Client: The target is a 16S rRNA methyltransferase from a Bacillota bacterium, and the binder is a 63-residue minibinder.

Target sequence: MRDGSELIFETDAGVFSKGRVDRGTRELIKAIRLEDGESFLDLGCGWGPVGITMAVSCPRSEVWMVDVNERACELARANARANGADRAVVVCGDGLLAVDGRKFDVIATNPPIRAGKSVVYRLVEEARDHLKPGGRFYAVARTKQGAGSLRTFIRETFGNADEPEIGGGYRVIRAVR

Starting design: EEEEFEEEEEDEDGDVTVTEATIDSDNRVEVFEFTEFPDGRYRIRIFRGRLAALRRWLRRRRR

Predicted starting complex, target first:
Amino acid sequence: MRDGSELIFETDAGVFSKGRVDRGTRELIKAIRLEDGESFLDLGCGWGPVGITMAVSCPRSEVWMVDVNERACELARANARANGADRAVVVCGDGLLAVDGRKFDVIATNPPIRAGKSVVYRLVEEARDHLKPGGRFYAVARTKQGAGSLRTFIRETFGNADEPEIGGGYRVIRAVR
Amino acid sequence: EEEEFEEEEEDEDGDVTVTEATIDSDNRVEVFEFTEFPDGRYRIRIFRGRLAALRRWLRRRRR
């Protein structure tokens, strides 16, 4: 990964007075390790903070970014261009179906906890199936909103789990296929 | 064996910056700077390197 990066993004916050950037996104950015030549998926990319940061920080990686929300994908594409990360592929589609037939070295997600446990747990299983052997999965969740249950499910699904980042009431959970 | 630092500041223009840093036992440093601007922009700055190089990187931020 590169030793210095600067990125500028457009978000929805200023236009609609939305809150600050999710602390989970910051913890995820800090936790992810990506090597040259690896492929990365930002699952639920939003306006692109995670995927674009990885693309800039690791210039020889292959970066894919998926979100179901068309407005989010438009922002992510614009932010990728603005940061010299045009090579990052942004797909507006339904989760891992949007990248079906591909496998990745690293998949990261700030999962939609409000969608419910069954949705999140299915996402975890599908992510495992889209990882190359030895690939890593990263998910972030609030400690007080089910991170413990999510970690347990990830451990059951992958046979392992650890927590490379814990901060601000959030936990990043990592597993290796 | 790893030290962590976090600081949040709001300046007079309303920019809110959170700086998070870690230093390991080999003097390897990671610094993450996250800035929210009132106009809806967001800035991320990342430094990874040895502690000795950090001072030079901090000076470049202030230009």

How do they fit together?

Consultant: Every structure and binding outcome here is a computer prediction, with nothing measured. The binder's fourth strand pairs with a target strand: binder G40, Y42, I44 and I46 form backbone hydrogen bonds with target T11, F9, L7 and S5, respectively. Binder Y42 also packs against target F9, V21 and W47, while binder R45 makes a salt bridge with target E6.

Alongside, binder F32 and F34 rest on a target helix bearing R26, I29 and K30. Binder E6, E20 and E30 pair with positive charges on and near that helix. Each design is compared with the reference, the best so far, which begins as this one.

Client: What does D to G at position 39 do?

Consultant: It is predicted to be tolerated. Neither residue in this binder loop holds a steady contact with the target. Binder R41 gains packing against target E10, without evident benefit, and the reference stays.

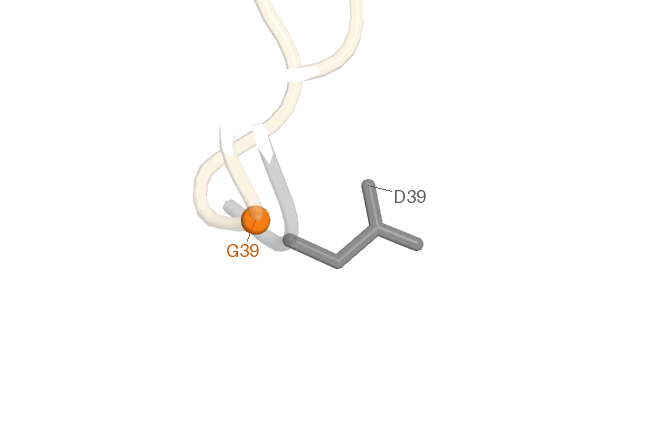
D to G at position 39, with no target residue near enough to draw; close-ups show old side chains in gray, new ones in orange and target residues in blue. Here and below, any dashes link polar atoms that lie close in one sampled model; the discussion ignores those that don't recur across predictions.

Client: And R to K at position 41?

Consultant: This too is predicted to be tolerated. Arginine only grazes the target strand, whereas lysine packs against target I8 and E10 and forms a salt bridge with the latter. Exposed charge pairs often add little because water competes for them, which may apply here. The substitution is not kept.

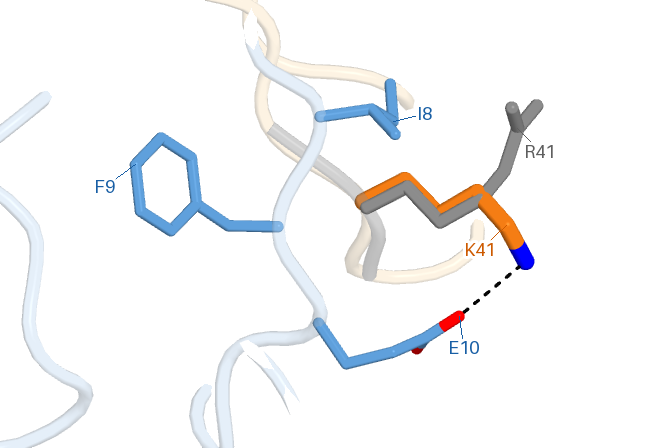
R to K at position 41, beside target I8, F9 and E10.

Client: Suppose that substitution joins F to S at position 34 and E to R at position 36?

Consultant: The combination is predicted to be damaging. The binder adopts another pose, with position 34 leaving target R26 for F16 and the G19 backbone. Binder R36 finds no steady partner. Losing the ring may matter, but this design cannot separate the causes.

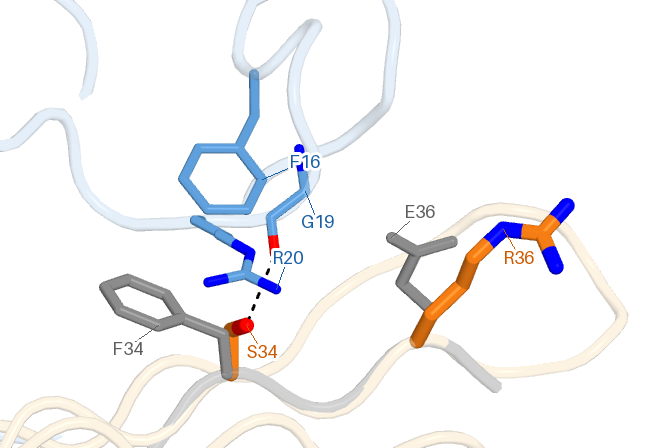
F to S at position 34 and E to R at position 36 near target F16, G19 and R20, with the old binder overlaid on the new pose.

Client: How about E to D at position 6, R to Y at position 41 and Y to N at position 42?

Consultant: That design is predicted to be severely damaging. Binder D6 keeps the salt bridge to target R23, but the pose shifts. Binder Y41 meets target F16, and binder N42 pairs with the backbone of target V15 instead of F9. Disturbed strand pairing is a plausible cause.

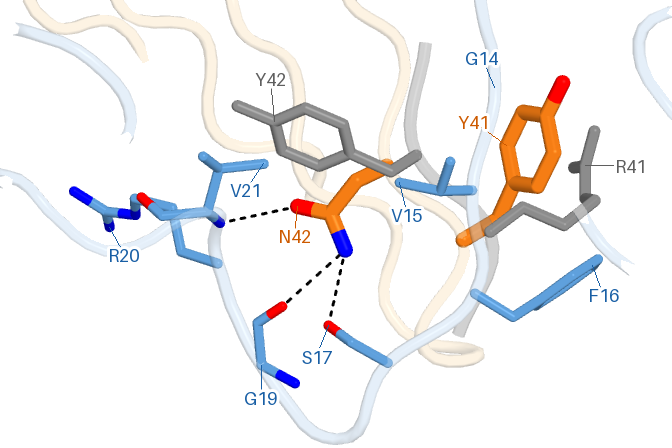
Y to N at position 42 and R to Y at position 41, with target V15, F16, G19, R20 and V21.

Client: What about F to G at position 32 alone?

Consultant: The predicted effect is severely damaging. Phenylalanine covers target I29 and K30, and with glycine the model cannot place the binder reliably. Glycine offers no side chain for packing and may also loosen the binder's strand.

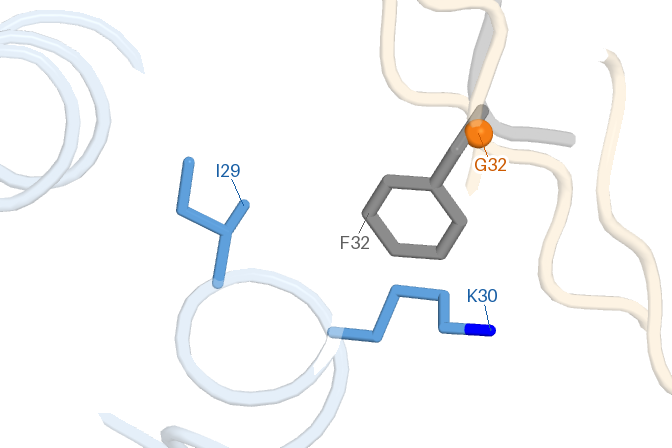
F to G at position 32, beside target I29 and K30.

Client: And F to L at position 32?

Consultant: Leucine is predicted to be damaging, though less so than glycine. It still packs against target K30 but loses I29. Hydrophobicity alone seems insufficient, and a broad, flat ring may suit this surface better.

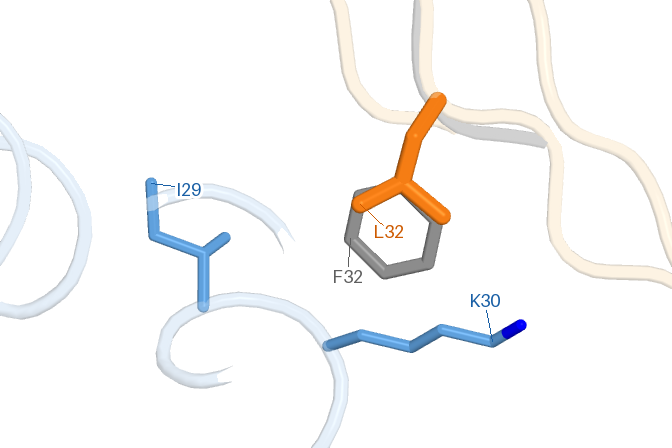
F to L at position 32, beside target I29 and K30.

Client: What comes of E to D at position 20, P to H at position 38 and R to L at position 48?

Consultant: Together they are predicted to be heavily damaging. In a different pose, the shorter acid at binder position 20 loses its salt bridges to target R26 and K30. Binder L48 packs against target I29 and T53, apparently without compensating, and binder H38 has no steady contact.

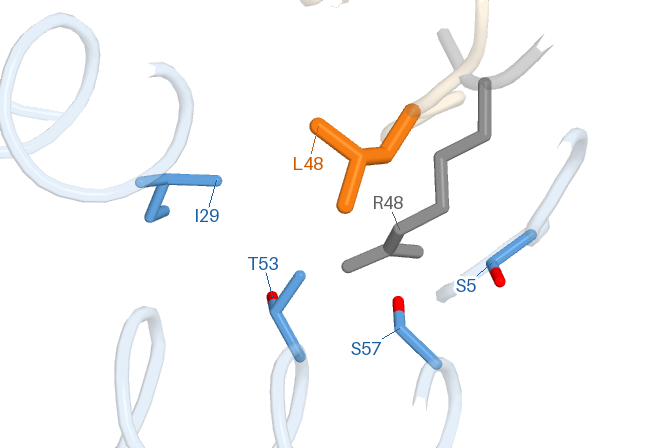
R to L at position 48 near target S5, I29, T53 and S57, with the old binder overlaid on the new pose.

Client: How does E to A at position 36 fare?

Consultant: It is predicted to be tolerated. Glutamate only brushes target R20 and V21, and alanine settles against target G19, so the charge appears dispensable here. The reference remains the starting design.

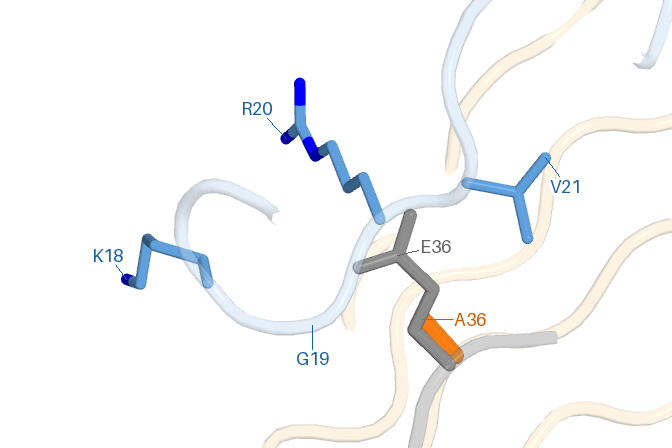
E to A at position 36, near target K18, G19, R20 and V21.

Client: Take E to D at position 20, F to V at position 34 and F to S at position 47.

Consultant: The prediction for this set is damaging. The pose changes, and binder V34 lies against target F16, G19 and R20 instead of R26. Binder D20 pairs with target R20 and R26, losing K30, while position 47 stays peripheral. No single substitution can be blamed.

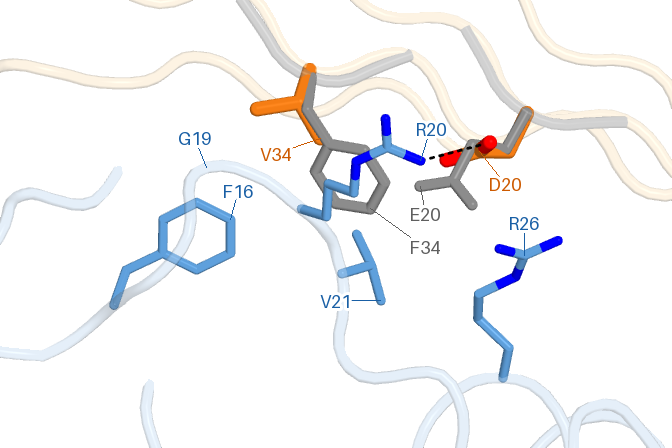
E to D at position 20 and F to V at position 34 near target F16, G19, R20 and R26, with the old binder overlaid on the new pose.

Client: What about R to Y at position 43?

Consultant: Tyrosine is predicted to be tolerated. Like arginine, it lies across target E6 and I8, and it adds a hydrogen bond to that glutamate. Either large side chain seems to cover this patch adequately, so the reference stands.

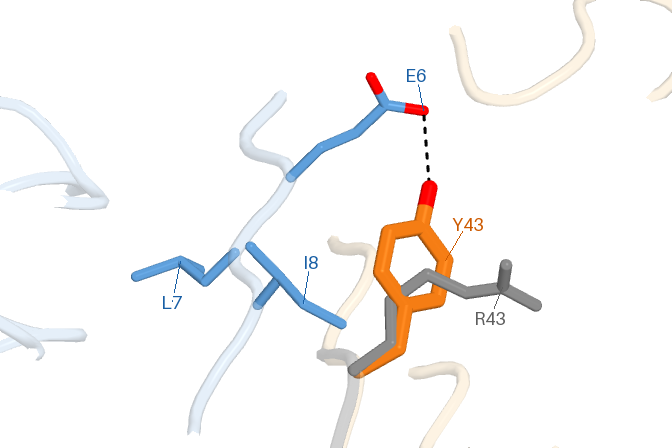
R to Y at position 43, over target E6, L7 and I8.

Client: And E to W at position 36, Y to I at position 42 and I to M at position 44?

Consultant: These are predicted to be strongly damaging. Binder W36 meets target G19, but binder I42 loses side-chain packing against target F9, and binder M44 trades target L7 for I29. The backbone bond between binder G40 and target T11 also disappears. This hydrophobic patch probably demands a particular shape.

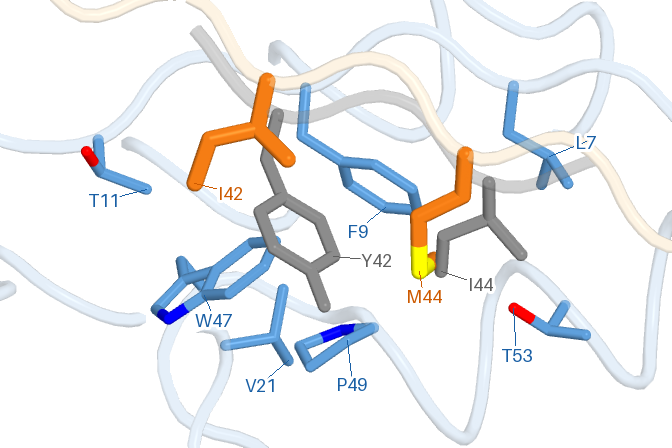
Y to I at position 42 and I to M at position 44, with target L7, F9, V21 and W47.

Client: What does F to S at position 34 do by itself?

Consultant: It is predicted to be damaging. Packing against target R26 is lost, and serine bonds to the target G19 backbone in a different pose. This substitution alone could therefore account for the setback in the earlier design containing it. The ring probably steadies the binder against the helix.

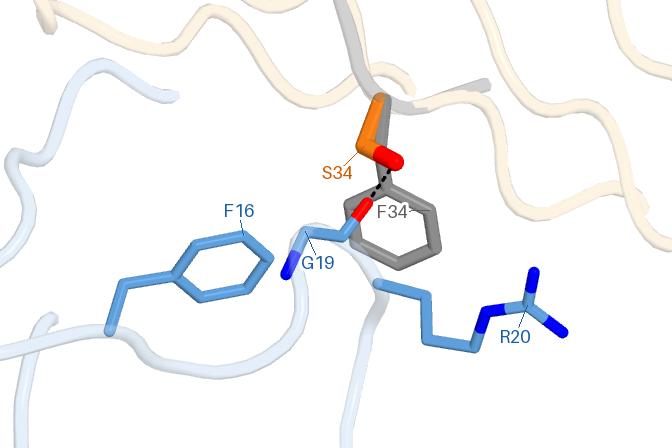
F to S at position 34 near target F16, G19 and R20, with the old binder overlaid on the new pose.

Client: And R to F at position 48?

Consultant: That is predicted to be severely damaging. Arginine sits near the like-charged target R33, yet replacing it shifts the pose: phenylalanine packs against target M1, and binder E6 loses its salt bridge to target R23. Relieving an apparent repulsion need not help.

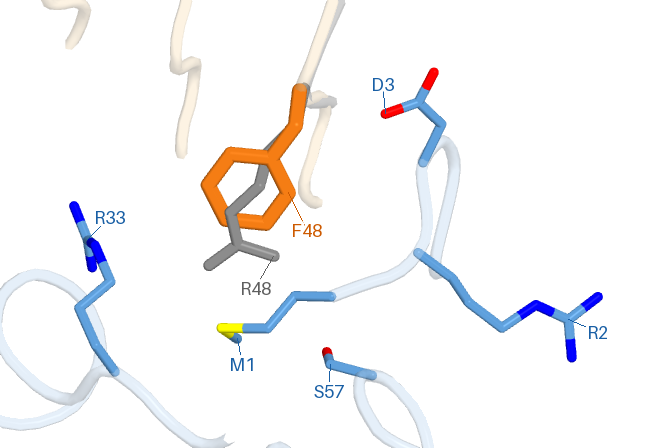
R to F at position 48, near target M1, R2, D3 and R33.

Client: What about F to E at position 32?

Consultant: Glutamate is predicted to be severely damaging. It packs against target K30 without forming a salt bridge and loses I29. Binder R48 gains a hydrogen bond to the target I29 backbone, but this site seems to want a ring more than an opposite charge.

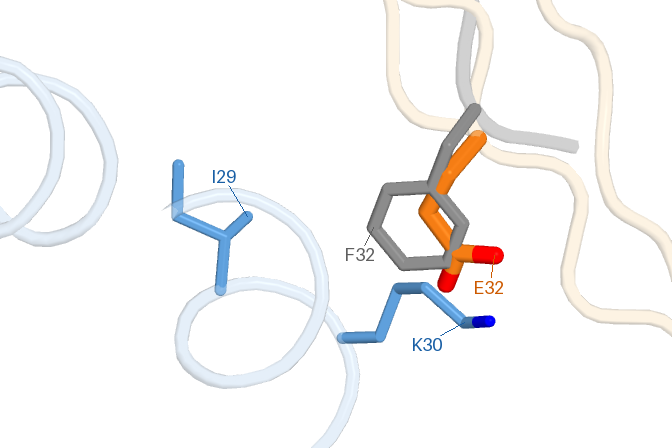
F to E at position 32, beside target I29 and K30.

Client: How about I to L at position 23, F to Y at position 32 and R to I at position 61?

Consultant: This design is predicted to be advantageous and becomes the reference. Binder Y32 keeps a ring on target K30, though it loses I29. Binder L23 has no steady contact, and binder I61 only skims target E6. Elsewhere, binder W57 meets target G4, binder R48 bonds to the target I29 backbone, and binder Y42 loses packing against target F9. No substitution can be credited alone.

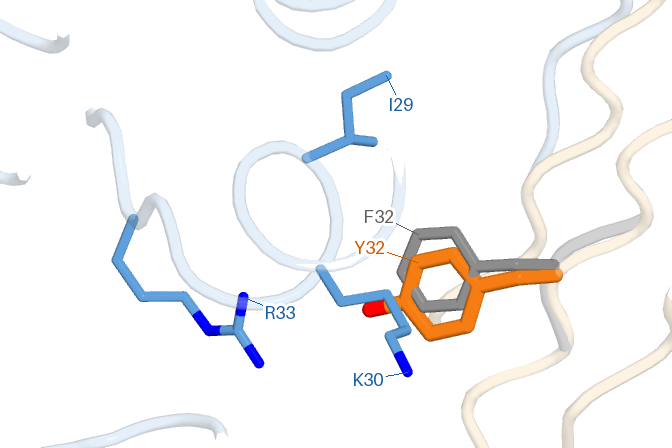
F to Y at position 32, with target I29, K30 and R33.

Client: From there, what of E to D at position 20, F to Y at position 34 and E to D at position 36?

Consultant: The set is predicted to be strongly damaging. Binder Y34 still rests on target R26, but binder D20 loses target K30 while remaining near the like-charged E27. Binder D36 gives up packing against target R20 and V21. The shorter acids may lack the necessary reach.

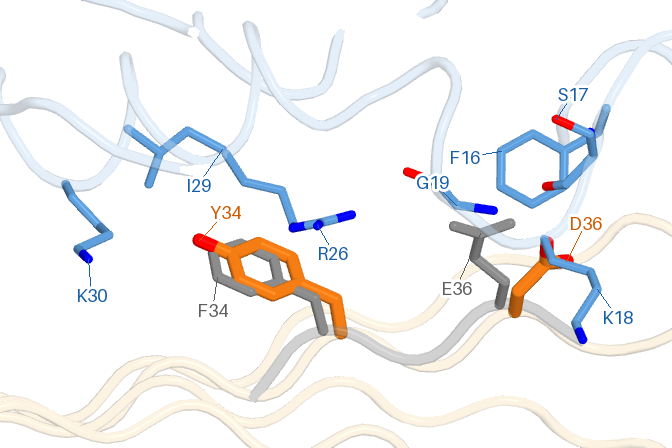
E to D at position 36 and F to Y at position 34, with target G19, R26, I29 and K30.

Client: And F to L at position 37, R to K at position 45 and R to N at position 60?

Consultant: Their predicted effect is heavily damaging. Binder K45 still packs against target E6 but loses arginine's salt bridge. Binder positions 37 and 60 have little or no target contact. The lost bridge is a suspect, though effects on the binder's fold cannot be excluded.

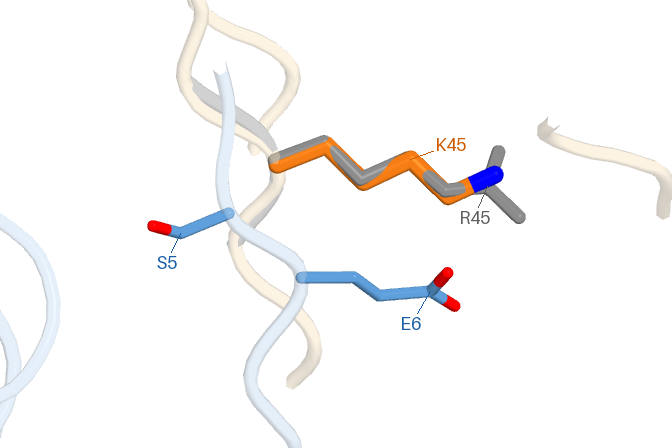
R to K at position 45, beside target S5 and E6.

Client: What about Y to F at position 42, I to T at position 46 and I to T at position 61?

Consultant: This combination is predicted to be severely damaging. Binder F42 touches more of the target, binder T46 adds a hydrogen bond to target S5, and position 61 stays marginal. However, binder G40 loses its backbone bond to target T11, and binder I44 and V18 lose target L7 and R26, respectively. The local gains may come at the expense of the overall fit.

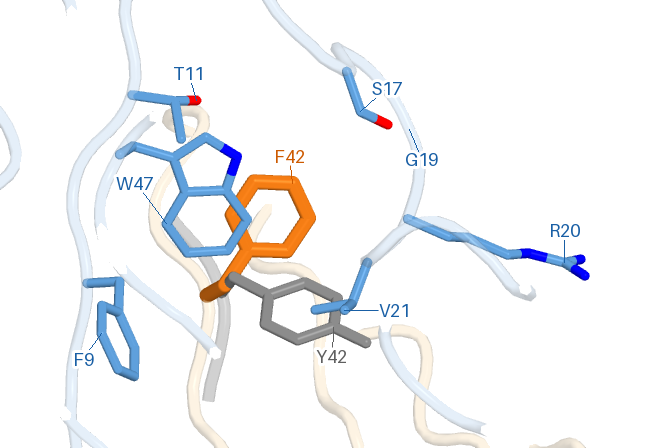
Y to F at position 42, among target F9, T11, G19, R20, V21 and W47.

Client: And V to Y at position 31?

Consultant: It is predicted to be advantageous and is carried forward. Neither residue has a steady target contact, but binder I46 and W57 both gain packing against target S5. The effect is presumably indirect, and the contacts do not reveal how it arises.

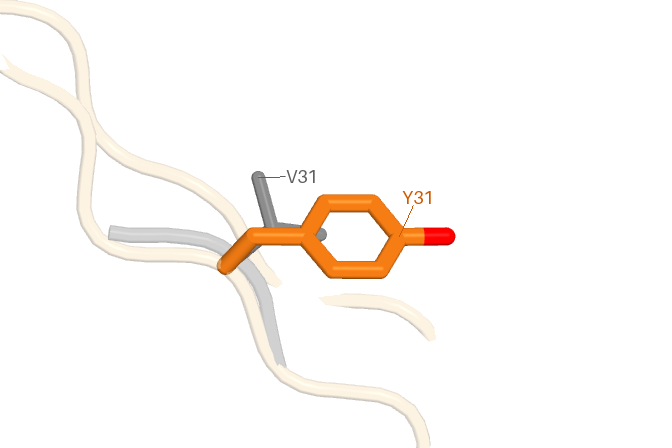
V to Y at position 31, with no target residue near enough to draw.

Client: Which design is best overall?

Consultant: That one, which carries L23, Y31, Y32 and I61. It is predicted to bind far better than the start, with a confidently modelled interface.

Final design: EEEEFEEEEEDEDGDVTVTEATLDSDNRVEYYEFTEFPDGRYRIRIFRGRLAALRRWLRRIRR

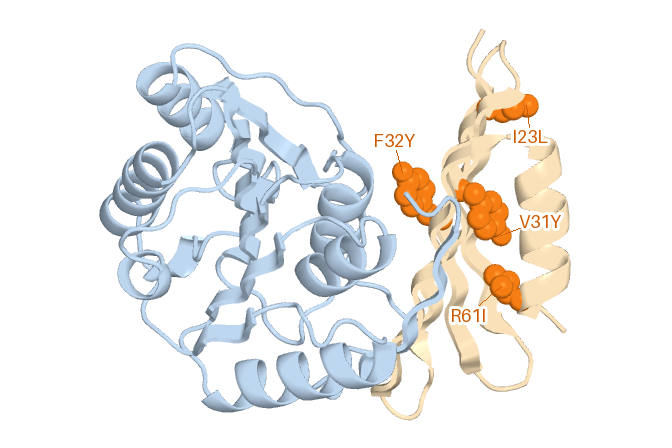
The final complex, with the target in pale blue, the binder in pale orange and side chains that differ from the start as orange spheres.

Client: So what does this target want from a binder?

Consultant: The predictions favor a strand paired along target D3 to T11, through binder positions 40, 42, 44, 46 and 48. On it, they favor binder Y42 against target V21 and W47, binder I44 against target L7 and F9, and binder R45 opposite target E6, although these residues are only ever changed in combinations.

Against the helix, they favor aromatic rings at binder position 32, on target K30, and position 34, on target R26. Glutamate at binder position 20 appears to supply the reach for target K30. Arginine is favored at binder position 48 and tyrosine at 31, the latter without direct contact. Binder positions 36, 39, 41 and 43 allow some variation.

The predictions argue against losing either ring, putting a hydrophobic residue at binder position 48, or gaining local contacts at the cost of the strand pairing.